# Variants of a minibinder against ribosomal RNA small subunit methyltransferase A

The target is ribosomal RNA small subunit methyltransferase A from Ignavibacteriota.

Target sequence: MAIKSLKKFGQNYLIDRNIVQKMVRTLALKKSDSVLEIGPGKGFITKELVKAADSVTAVEIDTRVIEQLNKNFDNLIIHNKNITKINLEDLKLRPPIKVIGNIPFNITGDILFKLIENKKIISDAVLIVSLDIAKRITANYRTKEYGSLTVIMNYFATSKIIQKVSRNVFYPKPNIDSAILHLKFNKEEIKEIDNQFFIKVIKASFGNRRKTLNNSLRNSIFGHHDFNNSEISLSKRAEELELNDFLKLTRFIQELECKKQMK

Starting binder sequence: MIDFDENLTEEEKEEDMMVVIFFTDAFKEALKEAEGTPEEIGEVAIQELEDSGQDNAAKYMKYAVEYYKWLKSQ

The predicted pose of the binder on its target:
């Protein structure tokens, strides 16, 4: 006999107090900090946040938990919205913002790019993500995990795996293990690099892992350019390049694009 | 009340109690939907969690059933 109420949960709730405590301690909160919680769910992390900071704001898409959260936490500001669809400035948090969340694995990418878009107002973030994503973000070059996500995240932030998290700390239990990921948005802007253009160049460069950078770029939106004057050896695979190499490549392609548009 | 591990601090017991309350609410919903006594439904819920390899959740469901019985006895 199956009990339907045990199967009607909309997310994997973090039910281990030690993991919650580790996440909150990693933020090193002061009472005056502005905190944004993504997806509080039943409030397991929220309970510790409201003890540690006077200003806690949450964004939660699931309308079913909003009433209980408001009942349980008087000093919580909660927005029933999709974090991937909102303008974070509309939340009216005082920068710098510290971000924390146990986020659904299927929207991890969208959350990461939302944070990147808002890096100027965010100091750091502590997230539960899948172990595979955490490994990709923190990967060293020339490893199988090293890819476009690695380079993009390293450009915008300093990333660290704080701790591996067993699937057993969640209910319902997910099919995969996770990690506590700490992102610090402590990287200075590079004036000559357009950030959106950089992202496009990285994605193009990793278009096919088995092929050379030359082949990947020629099959991309940049394929009409002559790459012969590049400082970077295009006979290498993208996984053999480090961030500084990709910065040089981006400047090169930006110059090629600029020359064409001037005419 | 619930007989938690005696080595837990009062703060740890409070934190665990939040999880117990979460499963108590789930158990109350199960009682509305399923046919049987609270004991029968509790046994099924615990067994389903154990059979699915969710031993931590099964532990909290055991506490939740105990807590529900205590509440009804007040």
């Amino acid at each position: 006999m199956a009990i339907k109420s045990l199967k009607k949960f909309g997310q994997n709730y973090l039910i281990d107090r030690n993991i919650v405590q580790k996440m909150v301690r990693t933020l090193a909160l002061k009472k005056s900090d502005s905190v944004l919680e993504i997806g509080p769910g039943k409030g397991f992390i929220t309970k510790e946040l409201v003890k540690a900071a006077d200003s806690v704001t949450a964004v939660e898409i699931d309308t079913r938990v909003i009433e209980q959260l408001n009942k349980n936490f008087d000093n919580l500001i909660i927005h029933n919205k999709n974090i991937t669809k909102i303008n974070l400035e509309d939340l009216k948090l005082r920068p710098p913002i510290k971000v924390i969340g146990n986020i659904p694995f299927n929207i991890t990418g969208d959350i990461l790019f939302k944070l990147i878009e808002n890096k100027k107002i965010i100091s750091d973030a502590v997230l539960i993500v899948s172990l595979d994503i955490a490994k990709r973000i923190t990967a060293n070059y020339r490893t199988k995990e090293y890819g476009s996500l690695t380079v993009i995240m390293n450009y915008f932030a300093t990333s660290k795996i704080i701790q591996k998290v067993s699937r057993n700390v969640f209910y319902p239990k997910p099919n995969i293990d996770s990690a506590i990921l700490h992102l610090k948005f402590n990287k200075e802007e590079i004036k000559e690099i357009d950030n959106q253009f950089f992202i496009k160049v990285i994605k193009a460069s990793f278009g096919n892992r088995r092929k050379t950078l030359n082949n990947s770029l020629r099959n991309s939106i940049f394929g009409h350019h002559d790459f012969n004057n590049s400082e970077i050896s295009l006979s290498k695979r993208a996984e053999e390049l480090e961030l500084n190499d990709f910065l040089k490549l981006t400047r090169f392609i930006q110059e090629l694009e600029c020359k064409k548009q001037m005419k | 009340m619930i007989d938690f591990d005696e080595n837990l601090t009062e703060e740890e017991k409070e934190e665990d109690m939040m999880v117990v309350i979460f499963f108590t609410d789930a158990f109350k919903e199960a009682l509305k939907e399923a046919e049987g006594t609270p004991e029968e439904i509790g046994e099924v819920a615990i067994q389903e969690l154990e059979d699915s390899g969710q031993d931590n959740a099964a532990k909290y469901m055991k506490y939740a059933v105990e807590y529900y019985k205590w509440l009804k006895s007040q």

All structures and effects on binding described here are computational predictions, not measurements.

## Round 1: E33D and Q54I

The starting design is the first reference for comparison. Its Glu33 rests against target Lys4 and Ser5, while its Gln54 contacts target Tyr171 and Lys173, hydrogen bonding to the latter's backbone. With E33D and Q54I, the binder is predicted to bind more weakly. It cannot be placed reliably on the target, so either aspartate's shorter reach or the loss of glutamine's amide could be responsible.

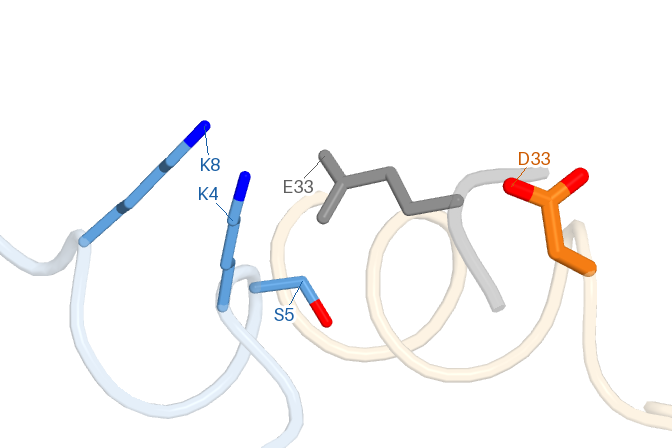
E33D, overlaid on the earlier design's pose near target Lys4, Ser5 and Lys8, with the old side chain gray, the new one orange and target residues blue. Dashes in these pictures mark polar contacts in a single prediction; the text counts only contacts that most of the models share.

## Round 2: G53D and N56L

G53D replaces a loop glycine whose backbone hydrogen bonds to target Lys173, and N56L replaces a third-helix asparagine that grazes target Ile15 and Asn168. Predicted binding weakens, and the bound arrangement is uncertain. The loop may need glycine's backbone freedom, although this pair does not separate the two mutations.

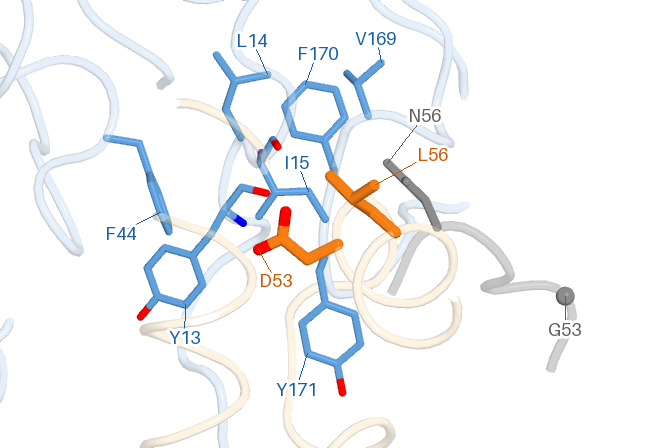
G53D and N56L, overlaid on the earlier design's pose near target Ile15, Val169 and Tyr171.

## Round 3: E12Q and E14L

E12Q and E14L remove two acids from the binder's first helix: Glu12, which lies against target Arg17, and Glu14, which only just reaches target Lys47. The variant is expected to bind more weakly. No dependable complex emerges, but losing negative charge beside two basic residues is a plausible cause.

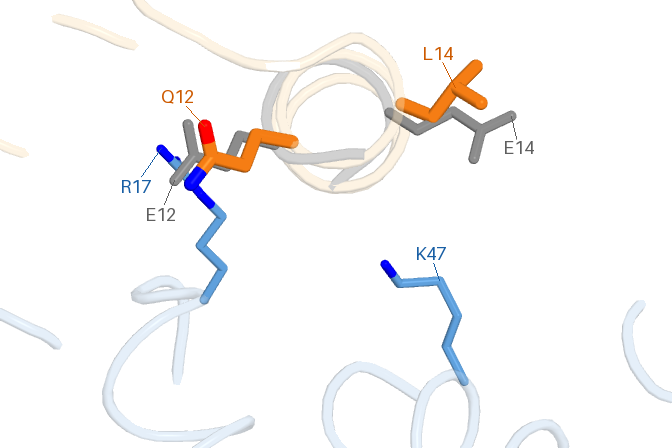
E12Q and E14L beside target Arg17 and Lys47.

## Round 4: L8M and M18A

L8M alters a loop leucine that brushes target Arg17. M18A alters a first-helix methionine seated against target Gly43, Phe44 and Lys47. Weaker binding is predicted, with no clear docking geometry. Alanine probably leaves methionine's patch uncovered, though L8M may share the blame.

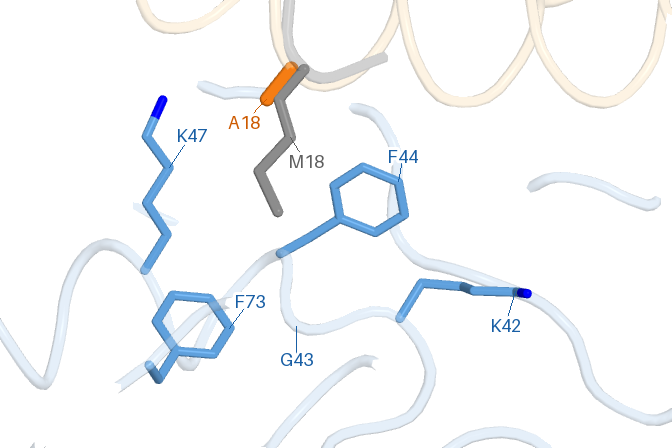
M18A near target Gly43, Phe44, Lys47 and Phe73.

## Round 5: E12D and G53D

E12D shortens the acid lying against target Arg17, while G53D adds a side chain where the binder's backbone bonds to target Lys173. This design is predicted to bind more weakly, so the starting sequence remains the reference. Its contacts cannot be assigned with confidence. Both variants containing G53D have now fared poorly, which casts suspicion on that mutation without isolating it.

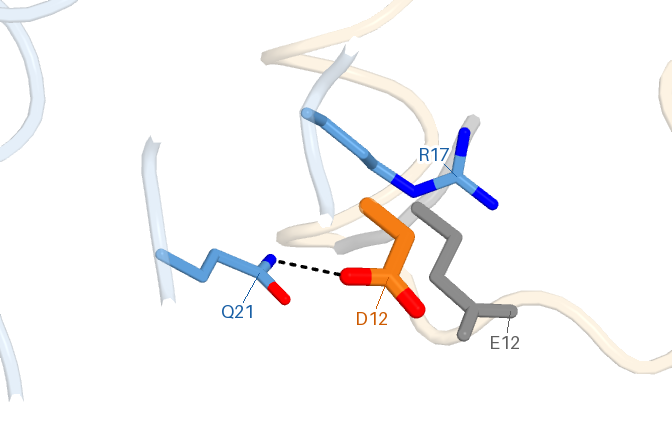
E12D beside target Arg17 and Gln21.

## Round 6: E15S and S52D

Binder Glu15 touches target Arg17 and hydrogen bonds to target Gln21, while sitting near the like charge of target Glu48. Binder Ser52, in the second helix, has no steady partner. With E15S and S52D, the design is predicted to bind more tightly and becomes the reference.

The new Ser15 contacts target Lys47 and hydrogen bonds to target Glu48. The new Asp52 holds target Lys173 through a salt bridge and a backbone hydrogen bond, although binder Gln54 loses its own bond to that lysine and its contact with target Tyr171. Relieved repulsion, the added charge pair or both may explain the gain.

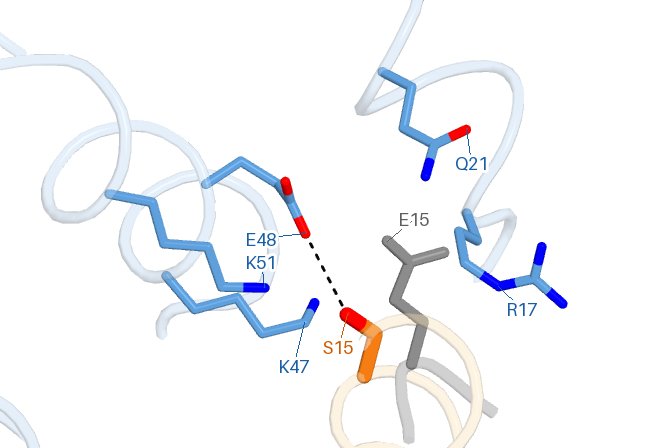
E15S among target Arg17, Gln21, Lys47 and Glu48.

## Round 7: M18D

M18D puts an acid in place of the methionine covering target Phe44 and Lys47. The prediction is weaker binding. Asp18 still touches both and forms a salt bridge with the lysine, but binder Ser15 loses its contacts and binder Asp52 its salt bridge. The patch appears to prefer a long nonpolar side chain to a matching charge, consistent with round 4.

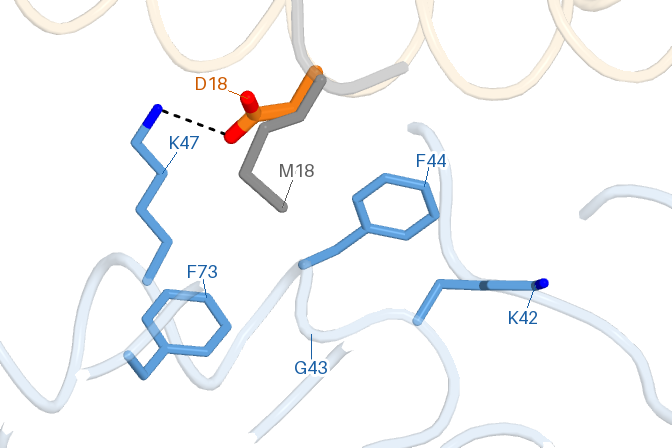
M18D near target Phe44, Lys47 and Phe73.

## Round 8: F23W

F23W enlarges a first-helix ring that sits against target Ile15 and Tyr171. The variant is predicted to bind much more weakly. Its placement is unresolved, but the larger indole may not fit the space that accommodates phenylalanine.

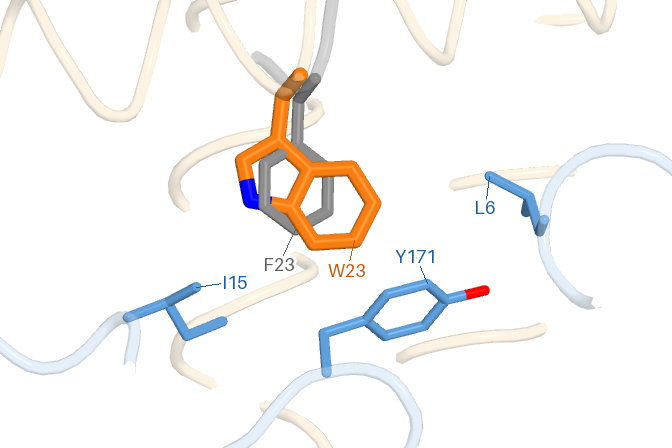
F23W near target Leu6, Ile15 and Tyr171.

## Round 9: D16E

D16E lengthens a binder aspartate that forms a salt bridge with target Arg17. Predicted binding is essentially unchanged, and the reference stands. The glutamate keeps the bridge, and binder Gln54 regains contact with target Tyr171. Charge seems to matter more than length here, perhaps because arginine is flexible.

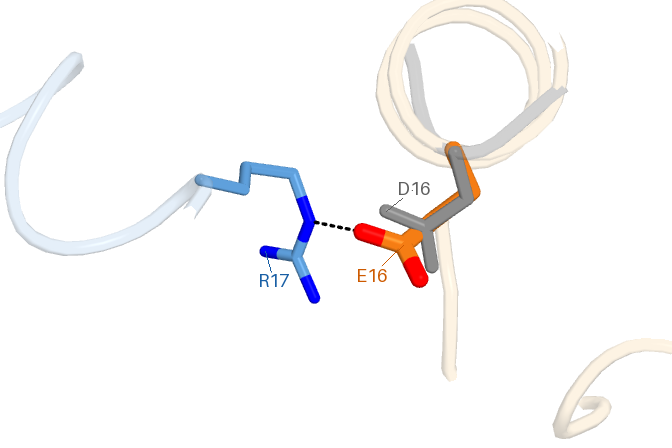
D16E beside target Arg17.

## Round 10: D16E and A30T

D16E, at the bridge to target Arg17, is now paired with A30T. Binder Ala30 touches target Ile3 and bonds through its backbone to target Ser5. The pair is expected to bind about as tightly as the reference and is not retained.

The bridge persists, and binder Thr30 hydrogen bonds to target Ser5 and the backbone of target Ala2. Binder Glu33 trades its bond to target Ser5 for a salt bridge with target Lys8, and binder Ser15 leaves target Lys47. Gains and losses may simply cancel.

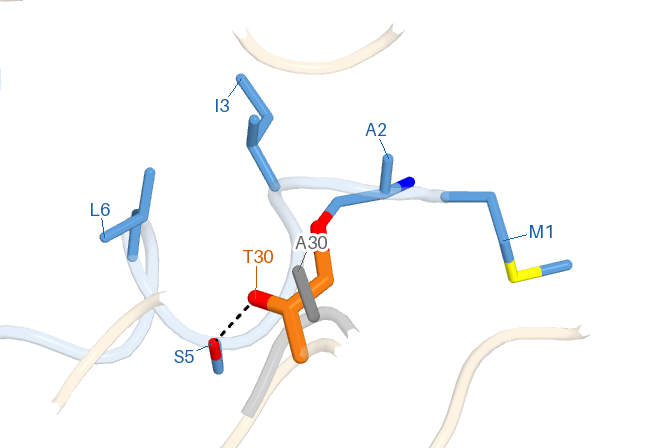
A30T near target Ala2, Ile3 and Ser5.

## Round 11: F22Y and A26I

F22Y adds a hydroxyl to a ring surrounded by target Phe9, Tyr13, Lys42, Phe44 and Tyr171. One helical turn away, A26I enlarges an alanine that skims target Ser5, Leu6 and Phe9. The result is predicted to bind much more tightly, and both mutations enter the reference.

Binder Tyr22 keeps all the ring's neighbors except target Phe9, while binder Ile26 reaches target Tyr171. Fuller enclosure of that target tyrosine is a likely reason, though the pair leaves each mutation's share open.

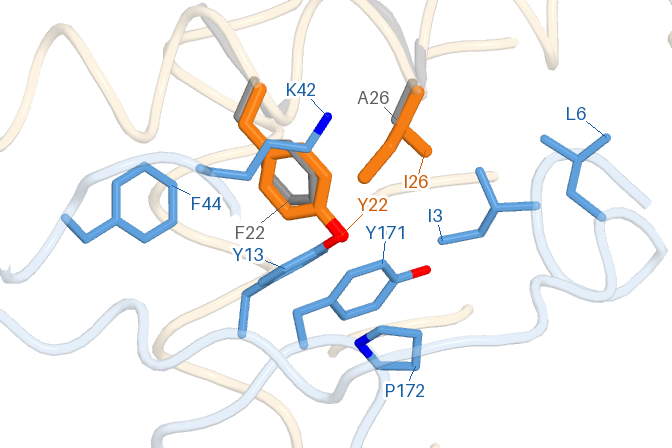
F22Y and A26I among target Leu6, Tyr13, Phe44 and Tyr171.

## Round 12: Y22F

Y22F removes the hydroxyl from the ring contacting target Tyr13, Lys42, Phe44 and Tyr171, leaving binder Ile26 in place. This reversion is predicted to bind more weakly, so tyrosine stays. Phenylalanine keeps those neighbors and recovers target Phe9, while contacts shift around the target's N-terminus. The comparison isolates a benefit from the hydroxyl, possibly through a polar interaction at the pocket's edge.

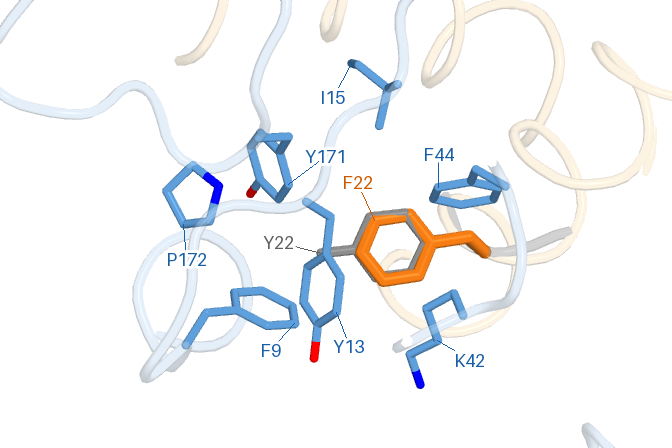
Y22F among target Phe9, Tyr13, Lys42, Phe44 and Tyr171.

## Round 13: N56L

N56L replaces an asparagine that now hydrogen bonds to target Asp16. Tighter binding is predicted, and the variant becomes the reference. The leucine lies against target Ile15, Asp16 and Val169, suggesting that buried nonpolar surface outweighs the lost bond. The setback in round 2 may therefore reflect G53D, although the surrounding sequence has since changed.

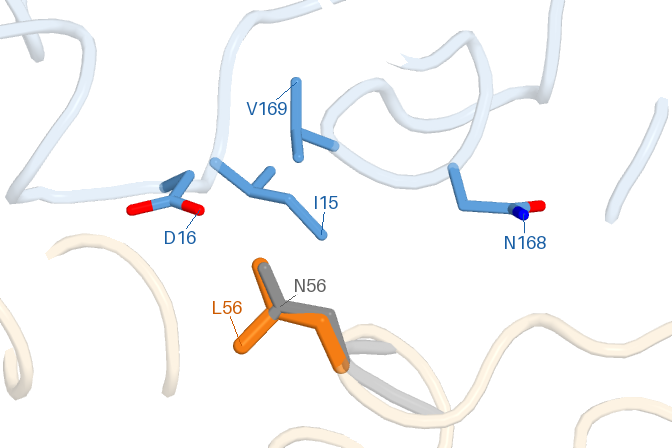
N56L beside target Ile15, Asp16, Asn168 and Val169.

## Round 14: V19Y and M61I

V19Y changes a first-helix valine resting on target Ile15 and Phe44, and M61I changes a third-helix methionine in marginal contact with target Leu6. Together they are predicted to weaken binding.

The tyrosine additionally reaches target Arg17, and the isoleucine grazes target Ile3. However, two polar links present in the reference disappear: binder Glu14's salt bridge with target Lys47, and binder Tyr22's hydrogen bond to the backbone of target Tyr171. The mutations may shift the first helix enough to break them.

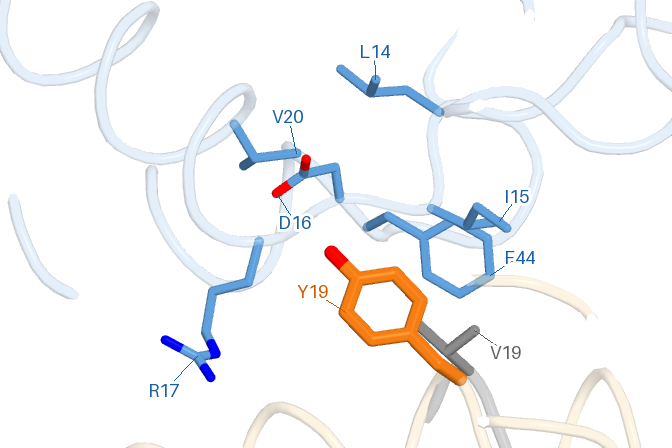
V19Y near target Ile15, Arg17 and Phe44.

## Round 15: Y22V and F23W

Y22V removes the ring that contacts target Tyr13, Lys42, Phe44 and Tyr171 and bonds to the last one's backbone. F23W enlarges its neighbor, which lies on target Ile15 and Tyr171. Predicted binding is far weaker.

The valine reaches only target Lys42 and Phe44, the tryptophan keeps phenylalanine's partners, and binder Ile26 loses target Tyr171. A poorly filled pocket probably contributes, but F23W alone already carries a large penalty in round 8.

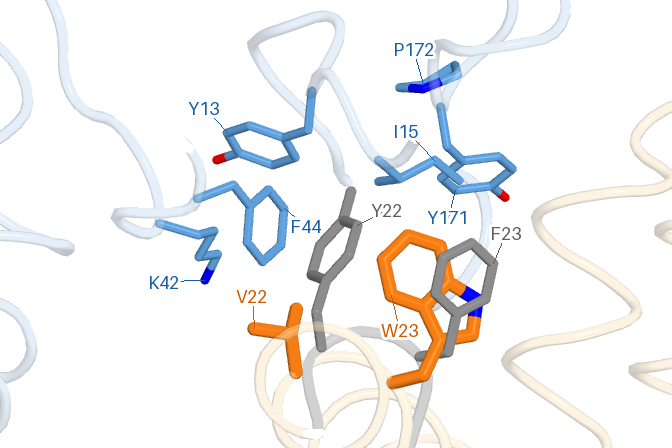
Y22V and F23W among target Tyr13, Ile15, Phe44 and Tyr171.

## Round 16: V19F and I41V

V19F replaces the valine on target Ile15 and Phe44, while I41V trims a second-helix residue that scarcely meets target Ile3. The variant is predicted to bind about as tightly as the reference, which is kept.

The phenylalanine adds contacts with target Asp16 and Arg17, and binder Val41 brushes target Ala2. The extra contacts bring no evident benefit. Since a ring is tolerated here, round 14 may reflect tyrosine's hydroxyl or M61I more than bulk alone.

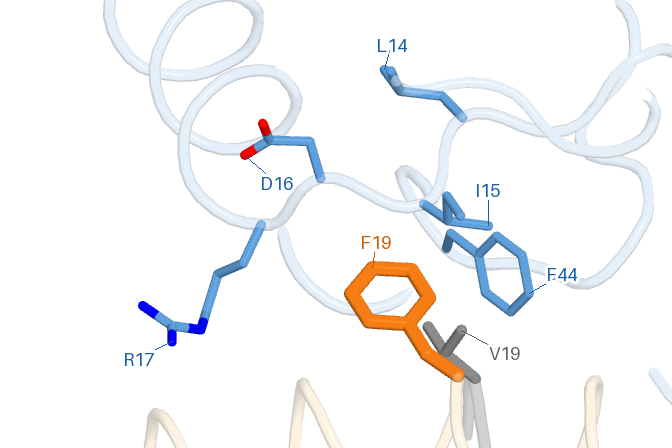
V19F near target Ile15, Asp16, Arg17 and Phe44.

## Round 17: E12R

E12R reverses the charge of a glutamate that forms a salt bridge with target Arg17. The binder is expected to bind more weakly. Its new arginine still touches target Arg17 and hydrogen bonds to target Asn18, but the bridge is gone, as are those from binder Asp16 to target Arg17 and binder Glu11 to target Lys51. Repulsion between the arginines probably unsettles this charged region.

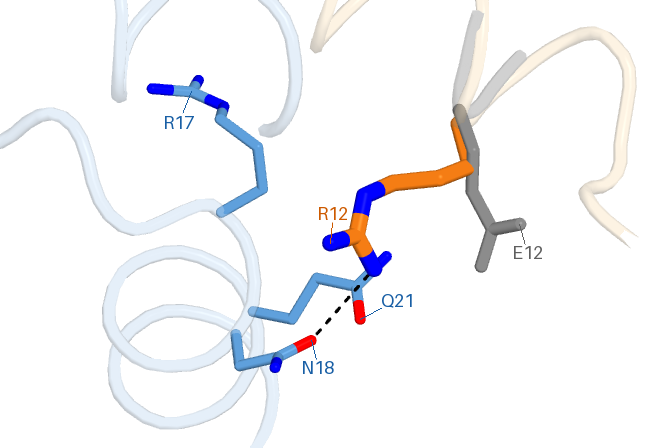
E12R beside target Arg17, Asn18 and Gln21.

## The final design and the target's preferences

The best design is that of round 13, carrying E15S, F22Y, A26I, S52D and N56L. It is predicted to bind much more tightly than the starting design, with a confidently modelled interface.

Final binder sequence: MIDFDENLTEEEKESDMMVVIYFTDIFKEALKEAEGTPEEIGEVAIQELEDDGQDLAAKYMKYAVEYYKWLKSQ

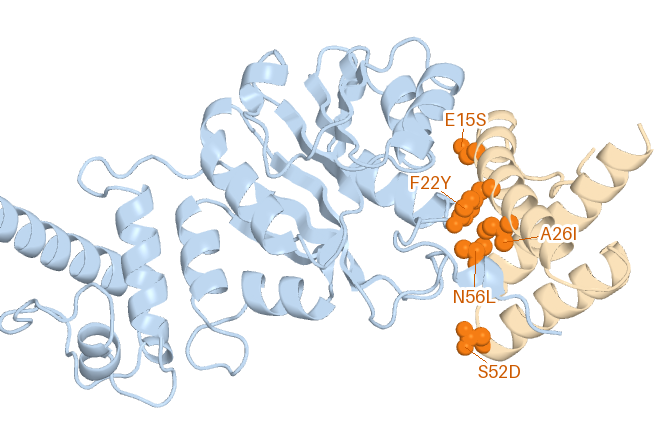
The final complex, with the target pale blue, the binder pale orange and side chains that differ from the start shown as orange spheres.

The predictions favor a largely nonpolar core over target Ile15, Phe44 and Tyr171. On the binder, this means a long hydrophobic residue at 18, valine or possibly phenylalanine at 19, tyrosine at 22, phenylalanine at 23 and leucine at 56. Binder Ile26, Leu49 and Ala57 help surround target Tyr171.

Around this core, they favor complementary charge: binder acids at 12 and 16 for target Arg17, at 11 for target Lys51, at 14 for target Lys47 and at 52 for target Lys173, with a small, neutral polar residue at 15 facing target Glu48. Support for binder positions 14, 15, 26 and 52 comes from paired mutations, and for 11, 49 and 57 from contacts alone.

The binder changes they most clearly disfavor are tryptophan at 23, aspartate at 18, arginine at 12 and loss of the hydroxyl at 22. With less certainty, they also argue against alanine at 18, tyrosine at 19 and aspartate in place of the loop's Gly53.